Biochemist: The target is a bacterial aspartate 1-decarboxylase: MKRMILKSLIHGAVVKEANIDYVGSITIDEELMEKSGLSENETVFVVDRSNGNRIYTYVIKGDRGSGMIAMNGAAAHRVKEGDVIDIMAFVLSEGQINPLAIEVNDSNGFLRNIDSDRL

The starting nanobody, numbered sequentially like the target, is: QVQLQESGGGLVQAGGSLRLSCAASGSLSSINIMGWYRQAPGKQRELVAAILVDILIIYANSVKGRFTISRDNAANTVYLQMNSLKPEDTAVYYCNVRDLIGVLRFKDYWGQGTQVTVSS

In silico complex, binder last:
Amino acid sequence: MKRMILKSLIHGAVVKEANIDYVGSITIDEELMEKSGLSENETVFVVDRSNGNRIYTYVIKGDRGSGMIAMNGAAAHRVKEGDVIDIMAFVLSEGQINPLAIEVNDSNGFLRNIDSDRL
Amino acid sequence: QVQLQESGGGLVQAGGSLRLSCAASGSLSSINIMGWYRQAPGKQRELVAAILVDILIIYANSVKGRFTISRDNAANTVYLQMNSLKPEDTAVYYCNVRDLIGVLRFKDYWGQGTQVTVSS
Repeated sequence: MKRMILKSLIHGAVVKEANIDYVGSITIDEELMEKSGLSENETVFVVDRSNGNRIYTYVIKGDRGSGMIAMNGAAAHRVKEGDVIDIMAFVLSEGQINPLAIEVNDSNGFLRNIDSDRL
Repeated sequence: QVQLQESGGGLVQAGGSLRLSCAASGSLSSINIMGWYRQAPGKQRELVAAILVDILIIYANSVKGRFTISRDNAANTVYLQMNSLKPEDTAVYYCNVRDLIGVLRFKDYWGQGTQVTVSS
């Protein structure tokens, strides 16, 4: 039985830029993409902990190690610079998968993997 | 606890339409996936459609273009508009909710099902 299952999570990221005039996307530090299993052009769901807004958008690769998290285009109206967000990707899967879930610090530096065994 | 109640099933001629509803009682978190599954006699339960919150939607290939999933977040209700129905759509249709109750913890809820029968 196929189900929509969480594949990737970046937990507690801080939005560094919000660029209203750009085409809709989210720019993510390449190191964080690699550690959370995200690919360029992948659809992600973004939850803004600061205001409760929720959006989906596409991933654009940011400079490795920069800590960059940027909201681009119309998304920048709903998710602002300085907001704390969770970034999630879902996949259609027949089996249970172990999500690649990470926590980041206030500078969007990698802190730790989040253990999915507690599910 | 969340309880799910499906409605809107029944008997319909091929080419007809039905609208299924599933109301969730109780509290859901802000992040949940609502969906419809179906089980035909002698077959395994299969995904029909799912919606994450009110934004990300997926359909099984066999129903794309004929079925539309939607939801009313204020009423915690998910709908399935089924158009151009075929005898192959005959099944028990189940509502499912997966509710995010922790950082990586989802709670799974199932309805009891509603019968859809499509006559030729």

Structural biologist: All the structures and outcomes here are computer predictions of binding, not measurements.

Biochemist: The first round changes S30G in the nanobody's CDR1, and N96F and R105S in CDR3. What happens?

Structural biologist: The variant ranks far lower, so the starting design remains the baseline. There, S30 makes a backbone hydrogen bond to target R54, N96 hydrogen-bonds to target R3, and R105 rests against target L119. The model cannot place the variant reliably, so which change matters is unclear.

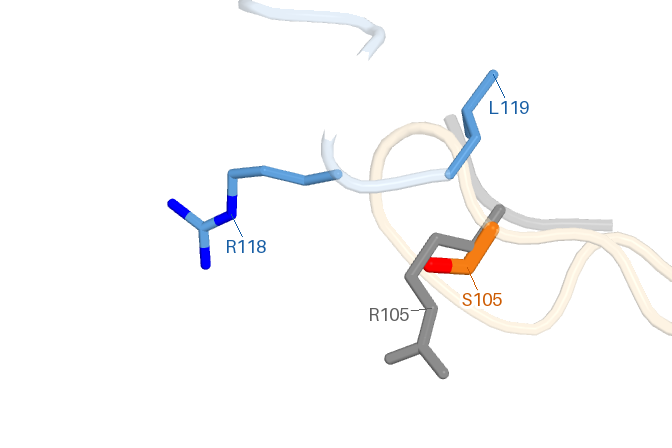
R105S beside target R118 and L119, overlaid on the earlier pose, with the old side chain gray, the new one orange and target residues blue. Here and below, any dashes link polar atoms that lie close in one sampled model; the description keeps to bonds found in a majority of the models.

Biochemist: What about I58T in CDR2 with R98Y in CDR3?

Structural biologist: That is a better predicted binder, and it becomes the baseline. R98 hydrogen-bonds to the backbone of target M4 but puts a positive charge beside target R3. Neutral tyrosine only grazes both, so relief of repulsion is a plausible explanation. T58 keeps target M4 and loses L92, and its share cannot be separated.

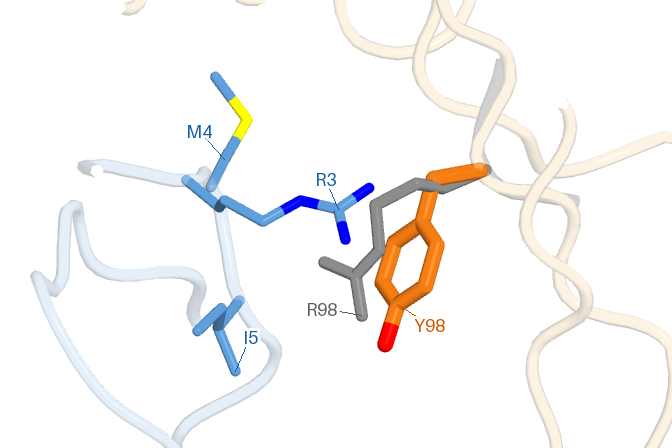
R98Y with target R3, M4 and I5.

Biochemist: And I31V in CDR1, I55D in CDR2 and Y98W?

Structural biologist: Together they are predicted to be harmless but no help, so the baseline stays. V31 keeps target F45 and trades V47 for M88, D55 adds a hydrogen bond to target Y56, and W98 reaches target F90. Gains and costs may be cancelling.

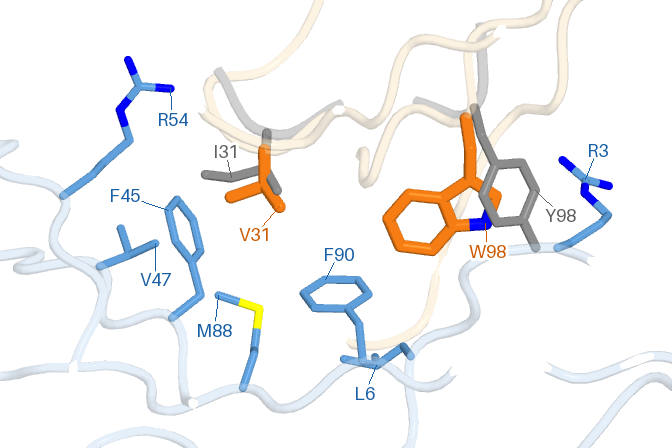
I31V and Y98W near target F45, V47, M88 and F90.

Biochemist: How do S30N, L56K in CDR2 and L104N in CDR3 fare?

Structural biologist: They are predicted to weaken binding greatly. N30 keeps the backbone bond, and K56 loses only a marginal contact with target M4. L104, though, nestles among target L9, A101, I114, S116 and L119, whereas asparagine touches only L6. I suspect a polar amide suits that largely hydrophobic patch badly.

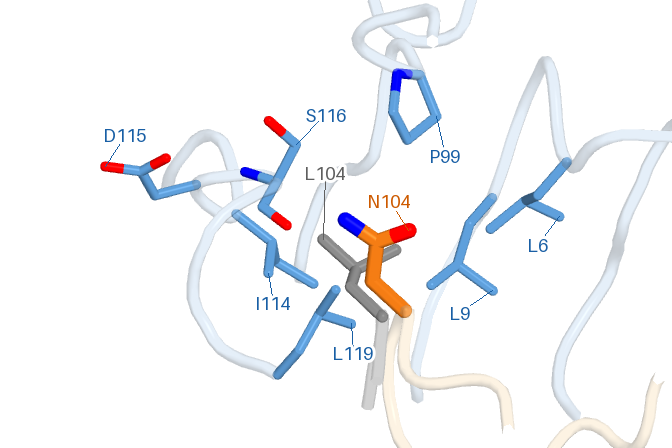
L104N with target L6, L9, I114 and L119.

Biochemist: Next, S30D with V103Y in CDR3?

Structural biologist: The pair ranks lower. D30 keeps the backbone bond to target R54 and also leans on that residue. Position 103 moves from target I114 to H11, while its neighbor L104 loses target A101 and S116, so the larger ring may be unsettling the loop.

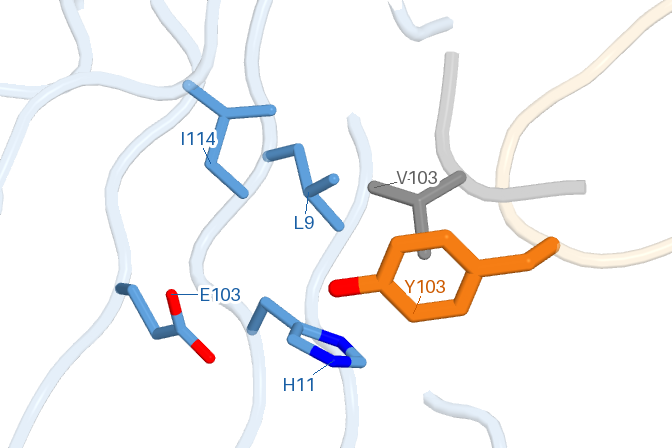
V103Y with target L9, H11, E103 and I114.

Biochemist: What of I31W and I33V in CDR1, plus T58Y?

Structural biologist: This one is less likely to bind, by the model. W31 adds target R54 and M88 to F45 and V47, and Y58 swaps target M4 for L92. V33 retains target M4 but loses F90. The extra bulk apparently does not pay, though no single change can be blamed.

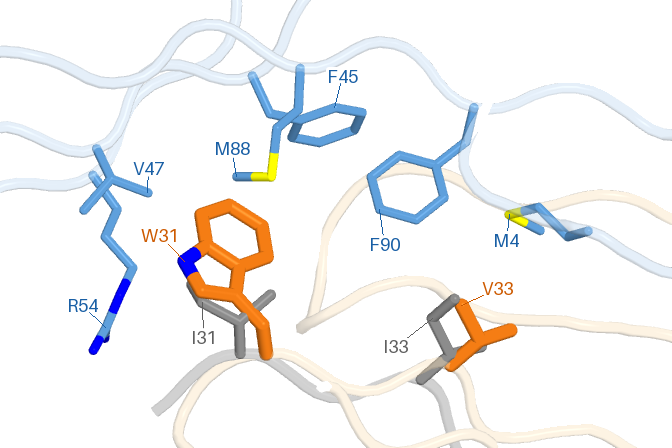
I31W and I33V near target M4, F45, V47 and F90.

Biochemist: And S30D alone?

Structural biologist: It ranks about the same and is not kept. The bond to target R54 uses the backbone, which aspartate supplies just as serine does. That points to V103Y as the costly half of the earlier pair.

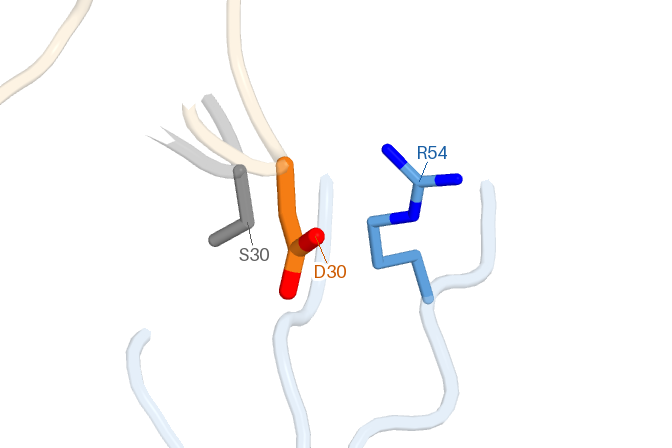
S30D beside target R54.

Biochemist: Then what does V103Y do by itself?

Structural biologist: It makes a poorer predicted binder. Tyrosine keeps valine's contact with target I114 and adds H11 and L119, so the contacts do not explain the drop. Touching more residues need not mean fitting better.

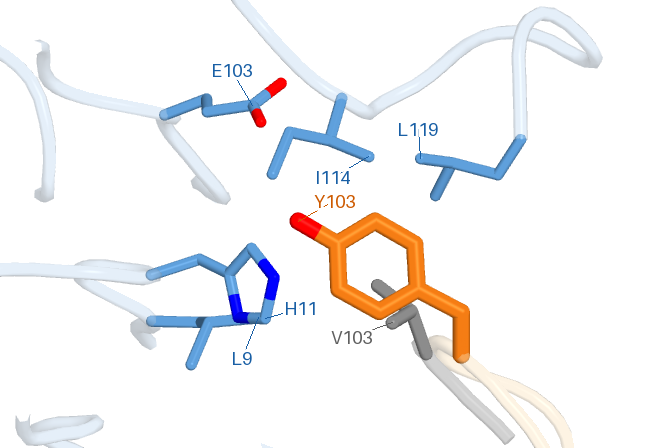
V103Y with target H11, I114 and L119.

Biochemist: How about V103Q?

Structural biologist: That is predicted to be harmful too. Glutamine only brushes target H11, I114 and L119. A flexible polar chain probably replaces valine's compact hydrophobic contact with I114 poorly.

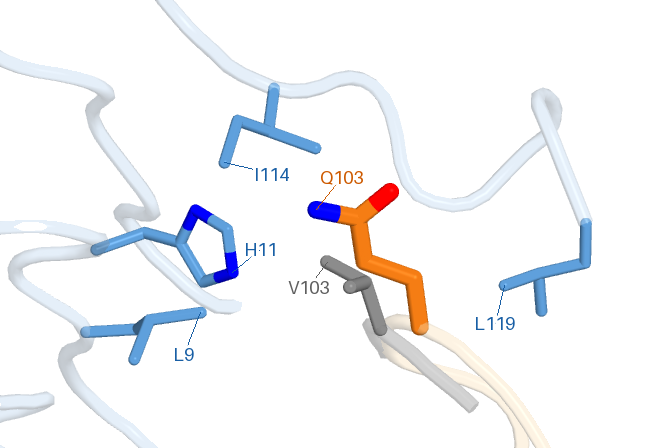
V103Q with target L9, H11, I114 and L119.

Biochemist: What comes of S30Y with L52M in CDR2?

Structural biologist: The design ranks lower. Y30 keeps the backbone bond, lies against target V47, G52 and R54, and hydrogen-bonds to the backbone of G52 and N53. M52 holds target F45 and F90 but loses leucine's contact with M4. That loss may outweigh the new bonds, but the changes are not tested separately.

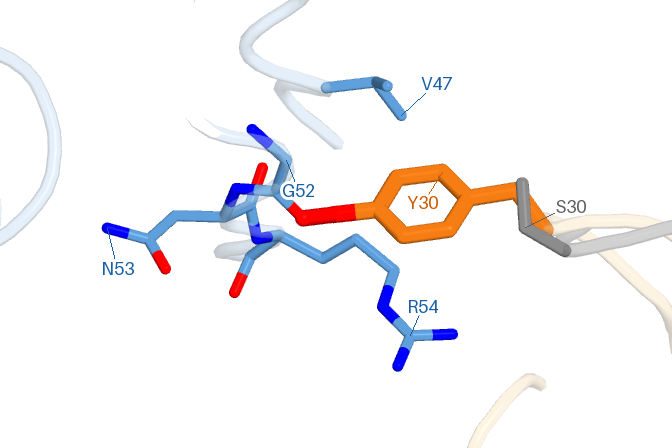
S30Y with target V47, G52, N53 and R54.

Biochemist: And V53L in CDR2 with V103K?

Structural biologist: Binding is predicted to weaken. V53 skims target F45 and R54, while leucine settles against R54. K103 keeps target I114, adds H11 and forms a salt bridge with the target's E103. These look like gains and leave the result unexplained, although pulling charges out of water has a cost.

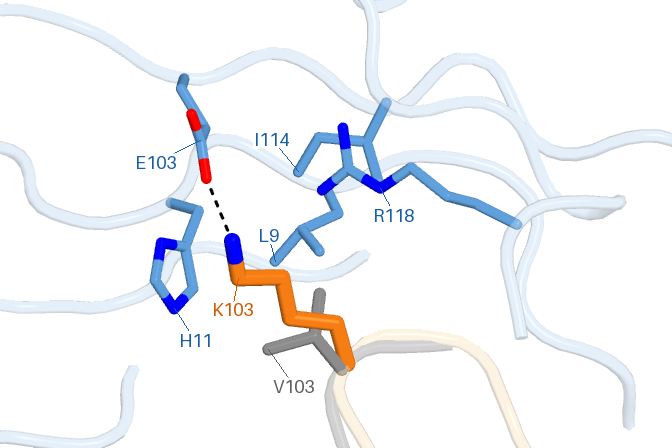
V103K with target H11, E103 and I114.

Biochemist: What about I31P with L52V?

Structural biologist: The model makes this less likely to bind. P31 keeps target F45 and exchanges V47 for M88 and F90, while the shorter V52 keeps target M4 and F90 but loses F45. Both replacements for L52 shed a hydrophobic contact, hinting that leucine fits well, though proline could also strain CDR1.

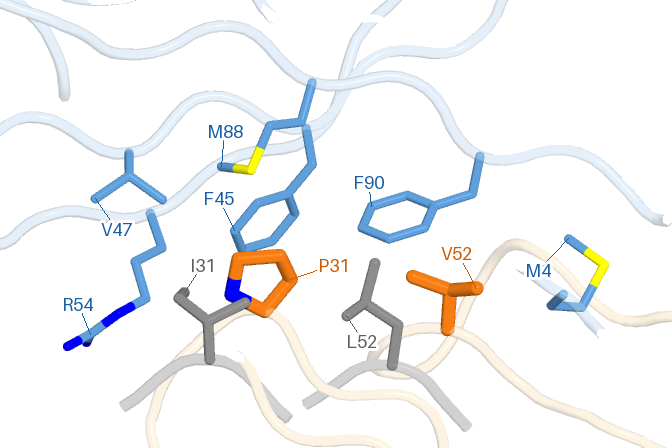
I31P and L52V near target M4, F45, M88 and F90.

Biochemist: And L104Y on its own?

Structural biologist: It is a poorer predicted binder. Tyrosine keeps target L9 and I114 and gains H11, but gives up A101, S116 and L119. Taken with the asparagine variant, this suggests the patch prefers leucine's branched, nonpolar shape.

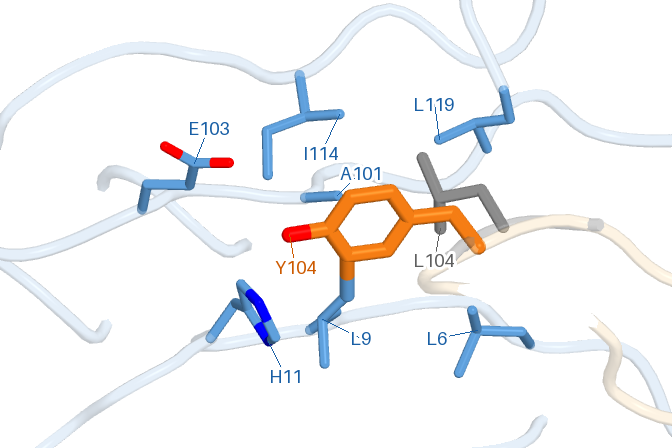
L104Y with target L9, H11, I114 and L119.

Biochemist: How does the combination of I31V, I101L in CDR3 and V103Y do?

Structural biologist: It is predicted to strengthen binding, and all three changes enter the baseline. Y103 now leaves target I114 to lie against L9, H11, D86 and M88, hydrogen-bonding to D86. V31 keeps target F45 and drops V47, and position 101 has no lasting contact before or after. Nearby, the binder's L100 gains target F90, while its R105 loses target L119.

Biochemist: Why would tyrosine behave differently here?

Structural biologist: The accompanying changes may let CDR3 settle differently, bringing the ring onto the target's strands and giving its hydroxyl a partner. That is an inference, and the credit belongs to the combination.

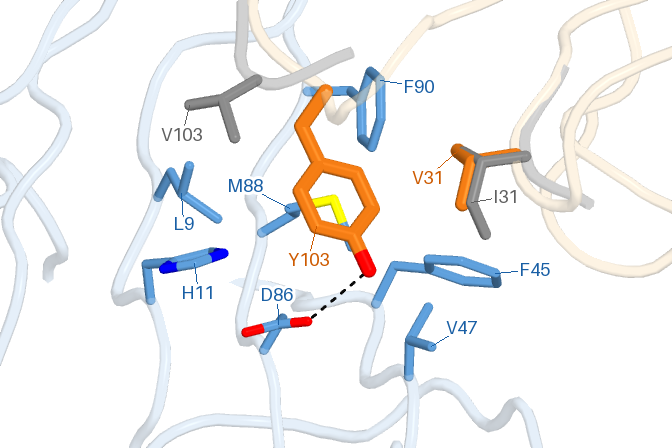
V103Y and I31V near target H11, F45, D86 and M88, with the old binder overlaid on the new pose.

Biochemist: What happens with I55A, T58F and Y103L?

Structural biologist: The result ranks far lower. L103 retains only target H11, losing L9, M88 and the hydrogen bond to D86. A55 keeps target Y56 but loses the target's own I55, and F58 moves from target M4 to L92. Thinner packing in two loops at once probably contributes.

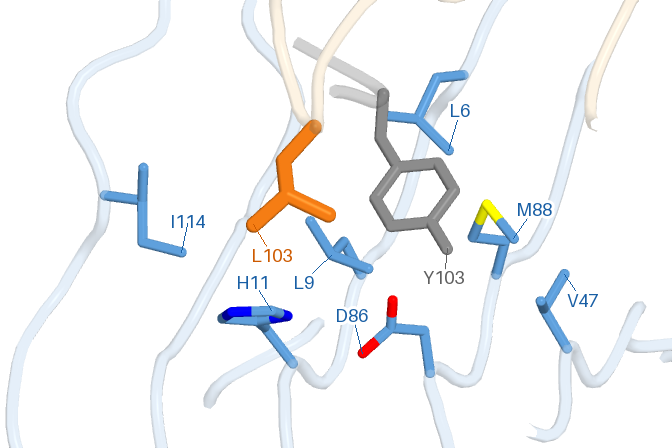
Y103L with target L9, H11, D86 and M88.

Biochemist: And I55G with Y103P?

Structural biologist: They are predicted to be very harmful, and no trustworthy placement emerges. Glycine removes the side chain that meets target I55 and Y56. Proline restricts the backbone and lacks tyrosine's reach and hydroxyl for target D86. Either could be responsible.

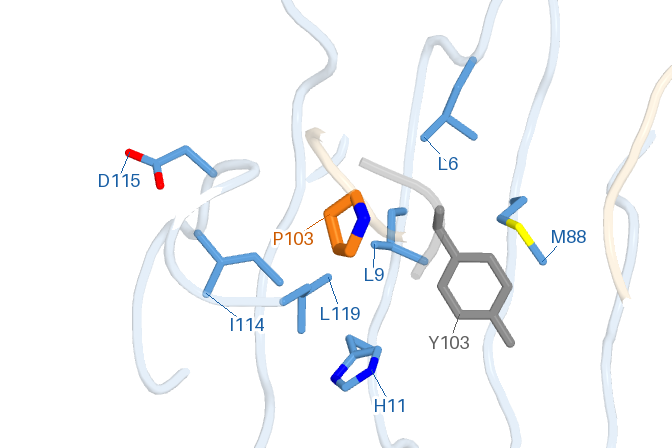
Y103P near target L9, H11 and M88, overlaid on the earlier pose.

Biochemist: What does Y98W do alone on this baseline?

Structural biologist: It ranks higher and becomes the baseline. Tyrosine rests on target R3, whereas tryptophan sits against M4, F45 and F90, a hydrophobic surface that plausibly suits its broad ring. The pose shifts too: V31 gains target R54, I55 and Y56, S30 loses its bond to target R54, and the binder's I33 and L52 release target F90. The earlier round with Y98W shows no gain, perhaps because of I55D or the different CDR3.

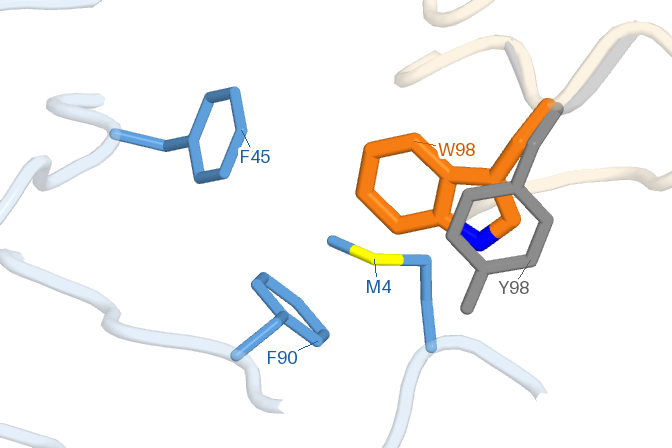
Y98W with target M4, F45 and F90, with the old binder overlaid on the new pose.

Biochemist: And I33V with W98I?

Structural biologist: That is far less likely to bind, by the model, which finds no dependable pose. In the baseline, I33 touches target M4 and W98 spans M4, F45 and F90. Shrinking both probably leaves that surface poorly covered, though I33V also appears in an earlier lower-ranked variant and may share the blame.

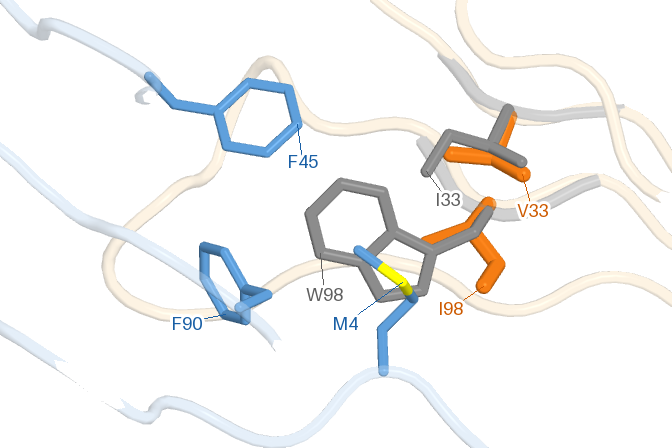
W98I and I33V near target M4, F45 and F90, overlaid on the earlier pose.

Biochemist: Which design is best overall?

Structural biologist: The one carrying I31V, I58T, R98W, I101L and V103Y. It is a far better predicted binder than the start, with a confidently modelled interface: QVQLQESGGGLVQAGGSLRLSCAASGSLSSVNIMGWYRQAPGKQRELVAAILVDILITYANSVKGRFTISRDNAANTVYLQMNSLKPEDTAVYYCNVWDLLGYLRFKDYWGQGTQVTVSS

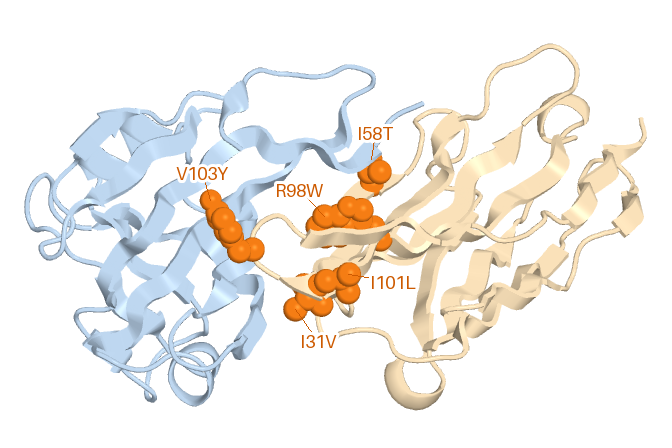
The final complex, with the target pale blue, the binder pale orange and side chains that differ from the start as orange spheres.

Biochemist: So what does this target want from a binder?

Structural biologist: The predictions favor hydrophobic coverage of its strands. Tryptophan at binder position 98 covers target M4, F45 and F90, supported by I33, L100 and F106. Nonpolar V31, L52 and I55 gather around target Y56, which the binder's D54 hydrogen-bonds. Leucine is preferred at 104, finally meeting target L6, M88 and L119. Tyrosine at 103 lies on target L9, H11 and D86, now hydrogen-bonding to H11, but it is favored only in the company of V31 and L101. The framework's Y37, R45 and W110 hold target M1, though they are never varied.

The predictions argue against a positive charge at 98 beside target R3, a polar or aromatic replacement at 104, and combinations that shrink 55 with 103, or 33 with 98. They also warn against trusting an added hydrogen bond or salt bridge, since a side chain's value here depends on how its whole loop sits.